The target is a DUF3168 domain-containing protein from Coriobacteriaceae.

Target sequence: MSTPDSTLDRIREALETVDDVVFYGTAAGLHESDPWDYTVFSREETRAKDNLTGFTNVYSVAMVRESYVPDGAAAEVIGAMTAIPGMRLDHGTAIGYYYTTKPGTKDVVEMMTLRFVKAVKS

Starting minibinder sequence: STYLLRIRAKIDGEWQEIEQTKESESLEDLRGVLVPYSDKDGRVVLLFIPAPNDIRPLRVGERRRVPPQLLAAPDDDAPLEVEVELLSED

The two are predicted to dock like this:
Amino acid sequence: MSTPDSTLDRIREALETVDDVVFYGTAAGLHESDPWDYTVFSREETRAKDNLTGFTNVYSVAMVRESYVPDGAAAEVIGAMTAIPGMRLDHGTAIGYYYTTKPGTKDVVEMMTLRFVKAVKS
Amino acid sequence: STYLLRIRAKIDGEWQEIEQTKESESLEDLRGVLVPYSDKDGRVVLLFIPAPNDIRPLRVGERRRVPPQLLAAPDDDAPLEVEVELLSED
């Protein structure tokens, strides 16, 4: 496979170095009996720069695990994502952790979220 | 403060709802909510509902349509209608 031509392709490839299952937008087709172990990335928003010279794209990354998100996973995601030229962690946003249970079970699901930004045409 | 929220999602043409209790210093500080549903075929619908980012907190009894993040769904293009209602505070 040649080098990806778009930022979304680069994000997918980066996240695939840290997780076996990566989805864009949403995890389609999971059955409730499947493992809820995956990473989802999406576009969150695009902001125009104040001087009209370009845009800033904001990307969301969510890692979902049935037990716990492994120690070091945040650092691995950050390392993989920031290797993309111009991609940086949104330093104004904390890494978020959220919890639920799988329907009909006592199995805890943990989600870790991160937010990244990249300037376009700068 | 303790907040009781009702979260309703329209899935397969039917409203499903779940109630959650959340502890927070204020409603504006309430972090997002991760909410699981299944459709009628046992397919996963996993929603993340960020706290409303507007400047007006919910009032008790107010229902507000919110844009969810779909972390899992039966297909990639399914639109999802989600409402949050604040049922009580403390």
């Amino acid at each position: 496979m040649s080098t990806p031509d778009s930022t979304l392709d680069r994000i997918r490839e980066a996240l695939e170095t840290v997780d076996d299952v990566v989805f864009y937008g949403t995890a389609a087709g999971l059955h409730e009996s499947d493992p809820w172990d995956y990473t989802v990335f999406s576009r969150e928003e695009t902001r125009a720069k104040d001087n009209l010279t370009g845009f800033t794209n904001v990307y969301s990354v969510a890692m979902v695990r049935e037990s716990y998100v492994p120690d070091g996973a945040a650092a691995e995601v950050i390392g993989a994502m920031t290797a993309i030229p111009g991609m940086r962690l949104d330093h104004g946003t904390a890494i978020g952790y959220y919890y639920t249970t799988k329907p009909g079970t006592k199995d805890v699901v943990e989600m870790m979220t991160l937010r990244f930004v990249k300037a376009v045409k700068s | 403060s303790t907040y009781l929220l009702r979260i309703r999602a329209k899935i397969d043409g039917e409203w499903q709802e779940i109630e959650q209790t959340k502890e927070s210093e204020s409603l504006e500080d309430l972090r997002g909510v991760l909410v699981p549903y299944s459709d009628k075929d046992g397919r996963v619908v996993l929603l993340f509902i960020p706290a409303p980012n507007d400047i007006r907190p919910l009032r008790v009894g107010e229902r507000r349509r919110v844009p969810p993040q779909l972390l899992a769904a039966p297909d990639d293009d399914a639109p999802l209608e989600v409402e949050v209602e604040l049922l009580s505070e403390d």

Every structure and binding outcome here is predicted by computer modelling, not measured.

## Candidate 1

Binder G32 grazes target Y98, P36 packs against target W36, T100 and P103, and loop residue R43 rests on target G29. Are G32L, P36S and R43L predicted to compromise binding relative to the starting design, the current lead?

Result: Yes, severely. The model cannot place this candidate reliably, so new contacts are unknown. Serine may give up proline's nonpolar packing, but the swaps cannot be judged separately.

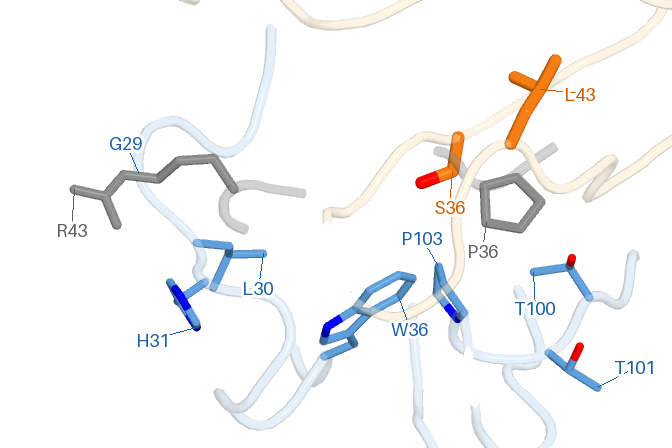
P36S and R43L overlaid on the earlier pose near target G29, W36 and P103, with old side chains gray, new ones orange and target residues blue. Dashes in these pictures mark polar contacts in a single prediction; the discussion ignores those that don't recur across predictions.

## Candidate 2

Binder L46 packs against target V64. The A72 backbone hydrogen-bonds to target T26, and A73 pairs with the backbones of target A27 and G29. Would L46W, A72R and A73V be expected to disrupt binding?

Result: Yes, predicted binding is badly disrupted, with no trustworthy pose. All three side chains grow, perhaps crowding a close backbone fit.

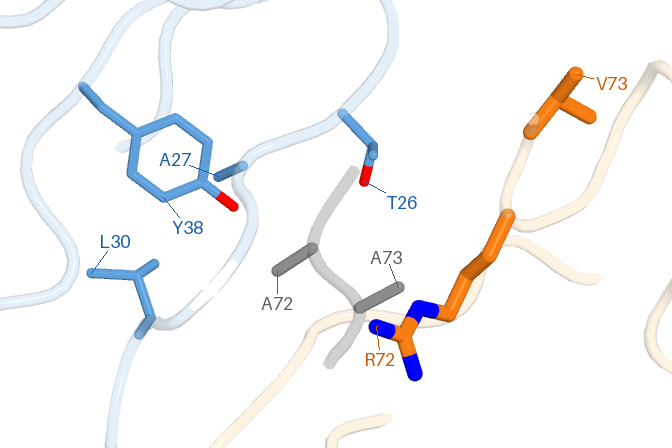
A72R and A73V overlaid on the earlier pose near target T26 and A27.

## Candidate 3

Binder G32 skims target Y98, P36 lies against target W36, T100 and P103, and A73 bonds to target A27 and G29. Claim: G32A, P36S and A73P improve predicted binding. Agree or disagree?

Result: Disagree; predicted binding is far worse and the pose uncertain. Proline lacks a backbone NH, which could undo the pairing at position 73.

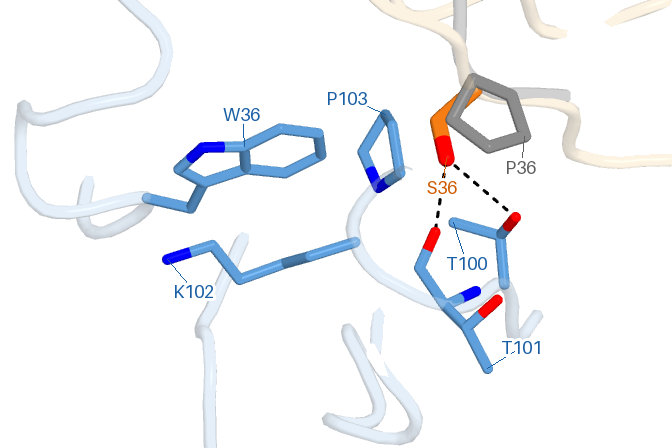
P36S beside target W36, T100 and P103.

## Candidate 4

Binder S38 hydrogen-bonds to target E32, while N53 and D90 make no lasting target contact. Are S38T, N53P and D90N likely to make the modelled binder stickier?

Result: Yes, it is predicted to be stickier and becomes the current lead. T38 packs against target E32 in place of the hydrogen bond, and P53 and N90 stay off the interface. Binder P74 gains a backbone bond to target G29, while V44 loses its packing on target H31. Threonine's extra methyl and preference for strands may help, though its share is not isolated.

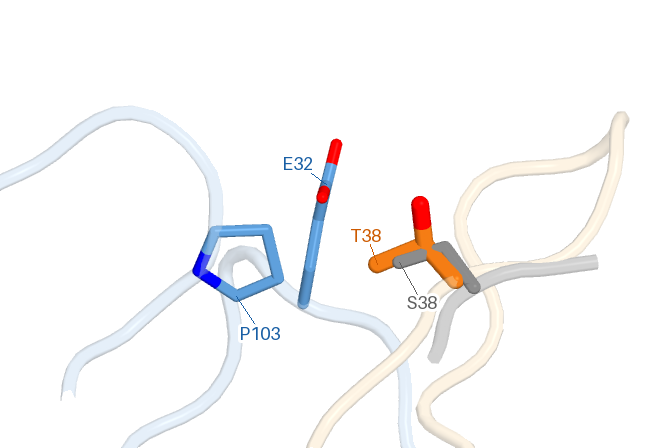
S38T beside target E32 and P103.

## Candidate 5

Binder L46 touches target V64, Q69 brushes target S60, and the L70 backbone bonds to target T26. Is predicted binding better after L46P, Q69A and L70V, or not?

Result: Not better; it is predicted to be much worse, without a dependable pose. Proline breaks strand hydrogen bonding and may distort the strand around position 46.

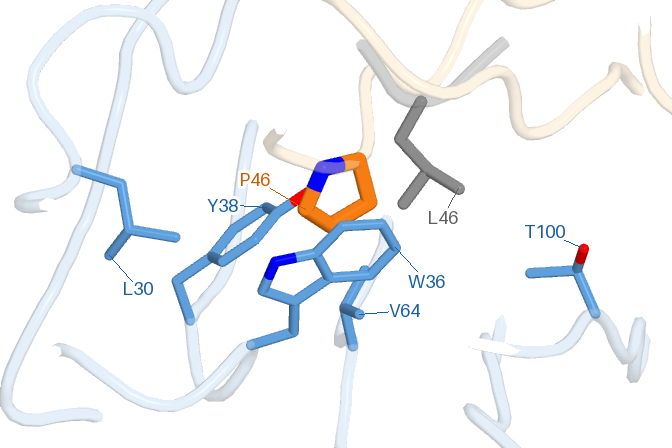
L46P near target W36, Y38 and V64.

## Candidate 6

Binder L71 packs against target M111, and its backbone bonds to target A27 and Y38. L46 meets target V64, and L70 bonds to target T26. Do L46F, L70I and L71I reduce predicted binding?

Result: Yes, predicted binding falls sharply and no reliable complex emerges. All three remain hydrophobic, suggesting that shape matters: isoleucine branches nearer the backbone than leucine, and phenylalanine is bulkier.

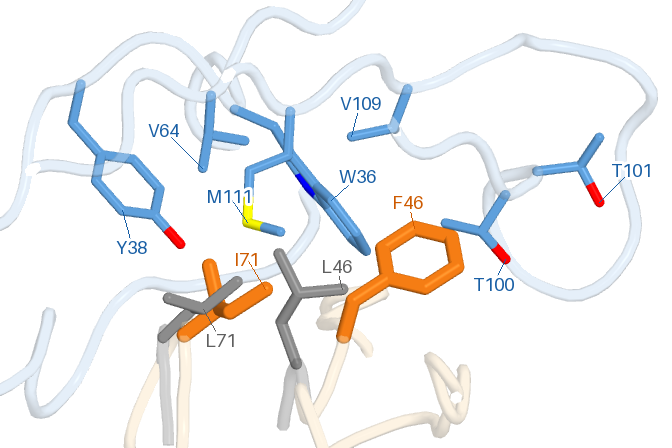
L71I and L46F overlaid on the earlier pose near target Y38, V64 and M111.

## Candidate 7

The backbones of binder L70, L71 and A72 bond to target T26, A27 and Y38, with L71 also packing on target M111. Do L70F, L71V and A72L compromise modelled binding relative to the current lead?

Result: Yes, heavily, leaving the pose unresolved. Valine may fall short of target M111, while its enlarged neighbours may displace the strand.

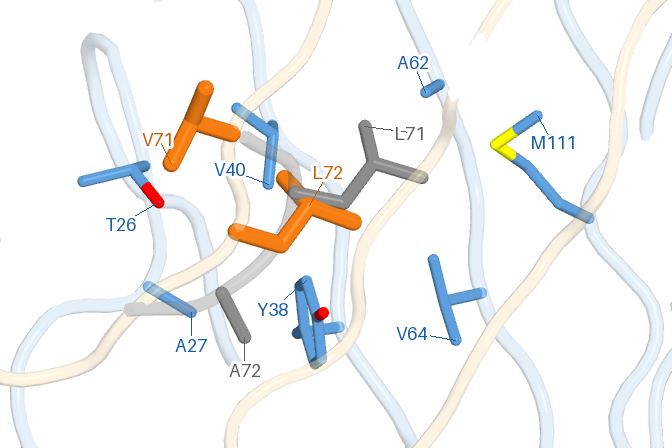
L71V and A72L overlaid on the earlier pose near target T26, Y38 and M111.

## Candidate 8

Binder F48 packs against target Y98 and M111, L70 bonds to target T26, and loop residue D76 just reaches target T26 and A28. Would F48W, L70Q and D76Y disrupt the predicted interaction?

Result: Yes, predicted binding suffers greatly, with no credible placement. Tryptophan stays aromatic but may be too wide for the space phenylalanine fills.

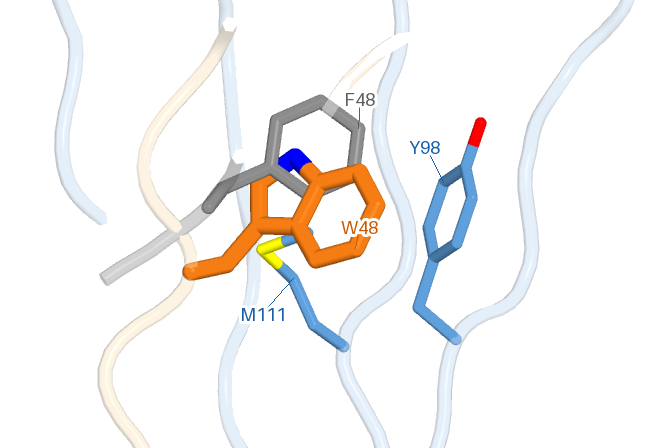
F48W overlaid on the earlier pose near target Y98 and M111.

## Candidate 9

Binder Q20 grazes target T100, R31 lies against target Y98, and L71 contacts target A27, Y38 and M111. Claim: Q20Y, R31S and L71H give a better predicted binder. Agree or disagree?

Result: Disagree; it is predicted to bind far worse, and its pose is unreliable. Serine probably cannot cover the tyrosine ring as arginine does, and polar histidine may suit target M111 poorly.

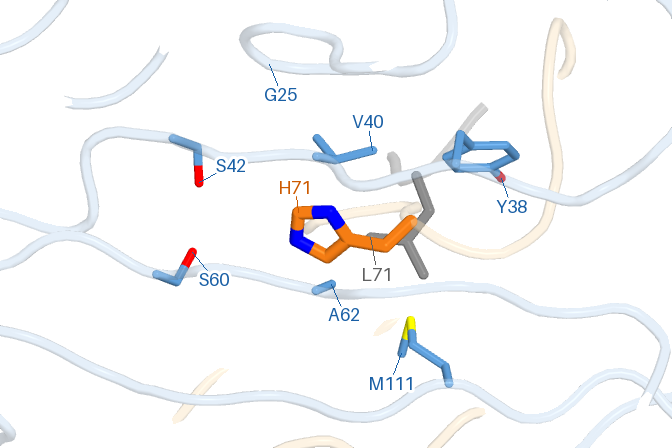
L71H near target Y38, V40 and M111.

## Candidate 10

Binder R31 packs against target Y98, R43 rests on target G29, and Q69 brushes target S60. Are R31Y, R43E and Q69E expected to make the binder stickier?

Result: No, it is predicted to be much less sticky, with no settled pose. Removing two positive charges and adding two negative ones may be unfavorable near acidic residues such as target E32.

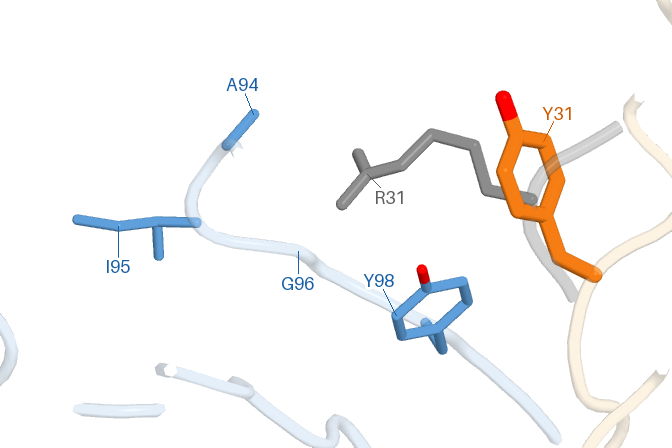
R31Y overlaid on the earlier pose near target I95 and Y98.

## Candidate 11

The backbone of binder D41, in a loop, hydrogen-bonds to target H31. V35 and L80 have no persistent target contact. Is predicted binding better after V35A, D41E and L80I, or not?

Result: Better, yes, by prediction, so all three swaps join the current lead. E41 keeps the backbone bond and the negative charge, and A35 and I80 gain no steady contact. The contacts do not explain the improvement.

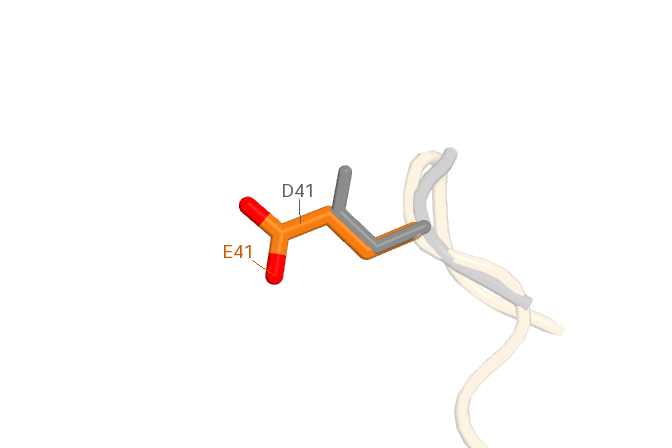
D41E, with no target residue close enough to be drawn.

## Candidate 12

Binder G32 skims target Y98, Q69 lightly touches target S42 and S60, and A73 pairs with target A27 and G29. Do G32I, Q69Y and A73I reduce modelled binding?

Result: Yes, steeply, and the model finds no convincing pose. Each swap adds bulk. Position 73 may need alanine's small size and free backbone NH together.

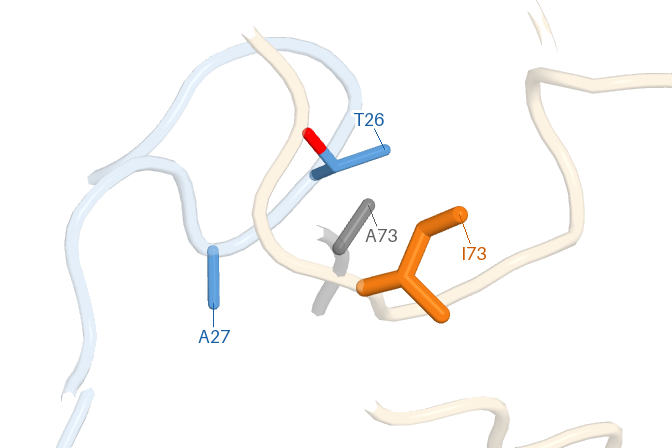
A73I beside target T26 and A27.

## Candidate 13

Binder L46 packs against target V64, Q69 grazes target S42 and S60, and A73 bonds to target A27 and G29. Are L46I, Q69A and A73K predicted to compromise binding?

Result: Yes, greatly, and the placement is uncertain. Lysine may crowd the target loop, or position 46 may require leucine's particular shape.

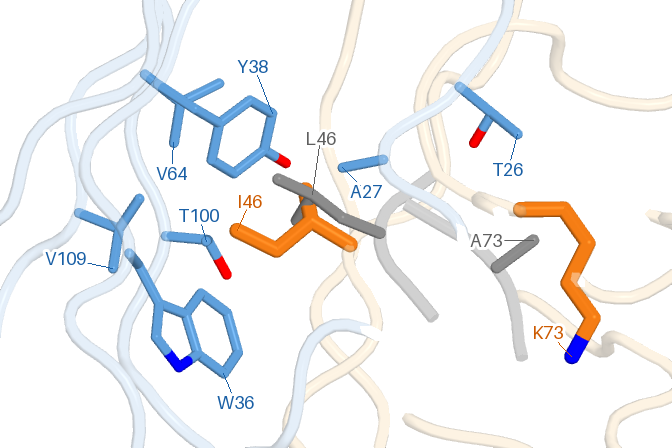
L46I and A73K overlaid on the earlier pose near target T26, A27 and V64.

## Candidate 14

Binder P36 packs against target W36, T100 and P103, while loop residues D54 and P67 make no steady target contact. Would P36A, D54N and P67S be expected to disrupt binding?

Result: No, predicted binding is enhanced, making this the current lead. A36 keeps target W36 and P103 but loses T100, and binder T38 now also packs on target P103. N54 and S67 remain off the interface. Alanine stays nonpolar, unlike serine, and may let the strand settle more comfortably, though the other swaps could contribute.

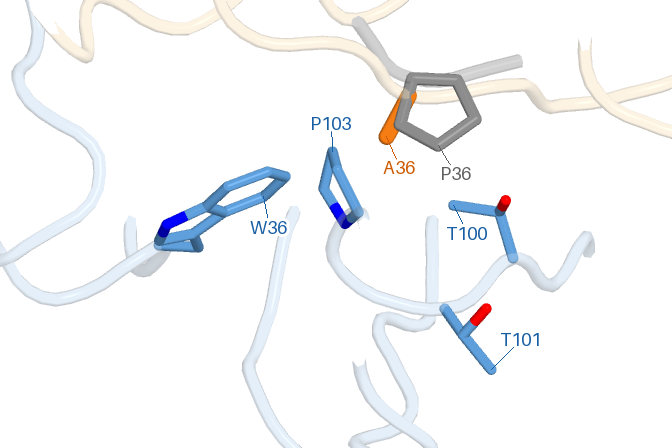
P36A beside target W36, T100 and P103.

## Candidate 15

In the current lead, binder Q20 hydrogen-bonds to target T100, A35 brushes that same residue, and D76 skims target T26 and A28. Claim: Q20N, A35Y and D76Y improve predicted binding. Agree or disagree?

Result: Disagree; predicted binding is far weaker, with no dependable pose. The shorter asparagine may miss target T100, and the tyrosines may not fit.

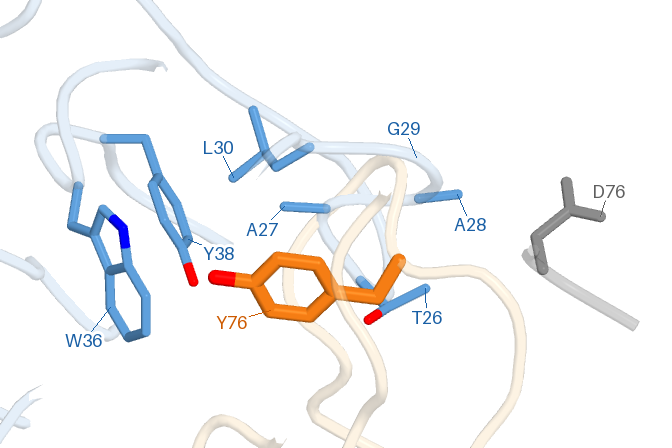
D76Y overlaid on the earlier pose near target T26, A28 and G29.

## Candidate 16

Binder R31 rests on target Y98, Q69 grazes target S42 and S60, and the A72 backbone bonds to target T26. Are R31S, Q69L and A72P likely to make the modelled binder stickier?

Result: No, it is predicted to be far less sticky and cannot be placed reliably. Proline may bend the strand away from target T26, while serine offers target Y98 little surface.

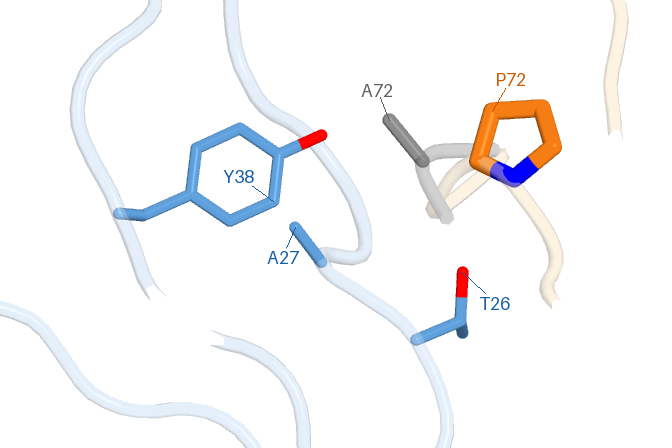
A72P overlaid on the earlier pose near target T26, A27 and Y38.

## Candidate 17

Binder R31 packs against target Y98, G32 only brushes it, and A36 contacts target W36 and P103. Is predicted binding better after R31S, G32P and A36P, or not?

Result: Not better; it is predicted to be much worse. S31 loses target Y98, and P32 packs there instead. P36 regains target T100, while binder T38 loses target P103. Earlier leads tolerated P36, so losing arginine or stiffening the flexible glycine position is a likelier main cause.

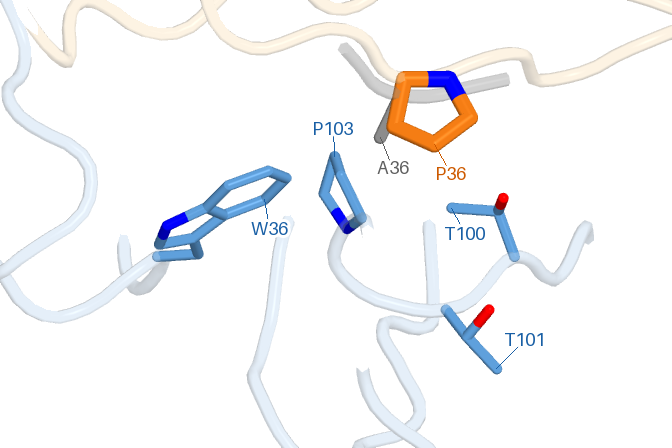
A36P beside target W36, T100 and P103.

## What the target wants

Candidate 14 is the best overall, with a confidently modelled interface and far better predicted binding than the start. It carries V35A, P36A, S38T, D41E, N53P, D54N, P67S, L80I and D90N.

Final sequence: STYLLRIRAKIDGEWQEIEQTKESESLEDLRGVLAAYTDKEGRVVLLFIPAPPNIRPLRVGERRRVSPQLLAAPDDDAPIEVEVELLSEN

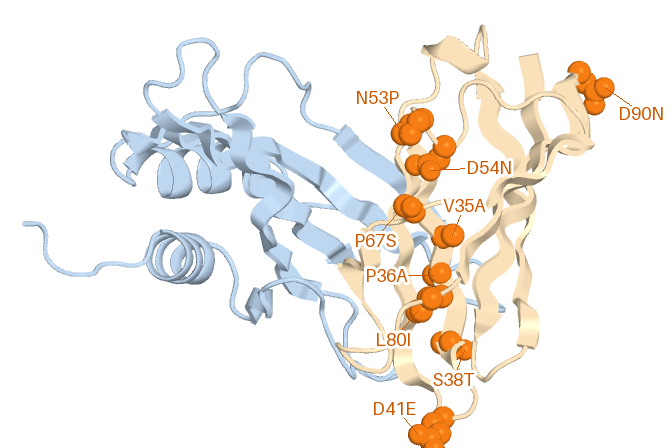
The final complex, with the target pale blue, the binder pale orange and side chains that differ from the start as orange spheres.

Because the swaps come in groups, preferences at single positions are inferences. The predictions favor hydrophobic side chains on the target's sheet: binder L34 against target Y98, Y99, T100 and M111, L46 against target V64, F48 against target Y98 and M111, and L71 against target M111.

They also favor preserving the backbone bonds from binder positions 70 to 74 to target T26, A27 and G29, with leucines at 70 and 71 and small alanines at 72 and 73. Binder G42 and V44, never swapped, pair with target E32 and L30. Around these, the favored choices are compact A36 and T38 near target P103, Q20 reaching target T100, and long R31 over target Y98, followed by flexible G32.

The predictions argue against added bulk at 46, 48, 72 and 73, proline at 32, 46, 72 or 73, and shortening R31. Even conservative replacements of the interface leucines appear only in candidates with much weaker predicted binding.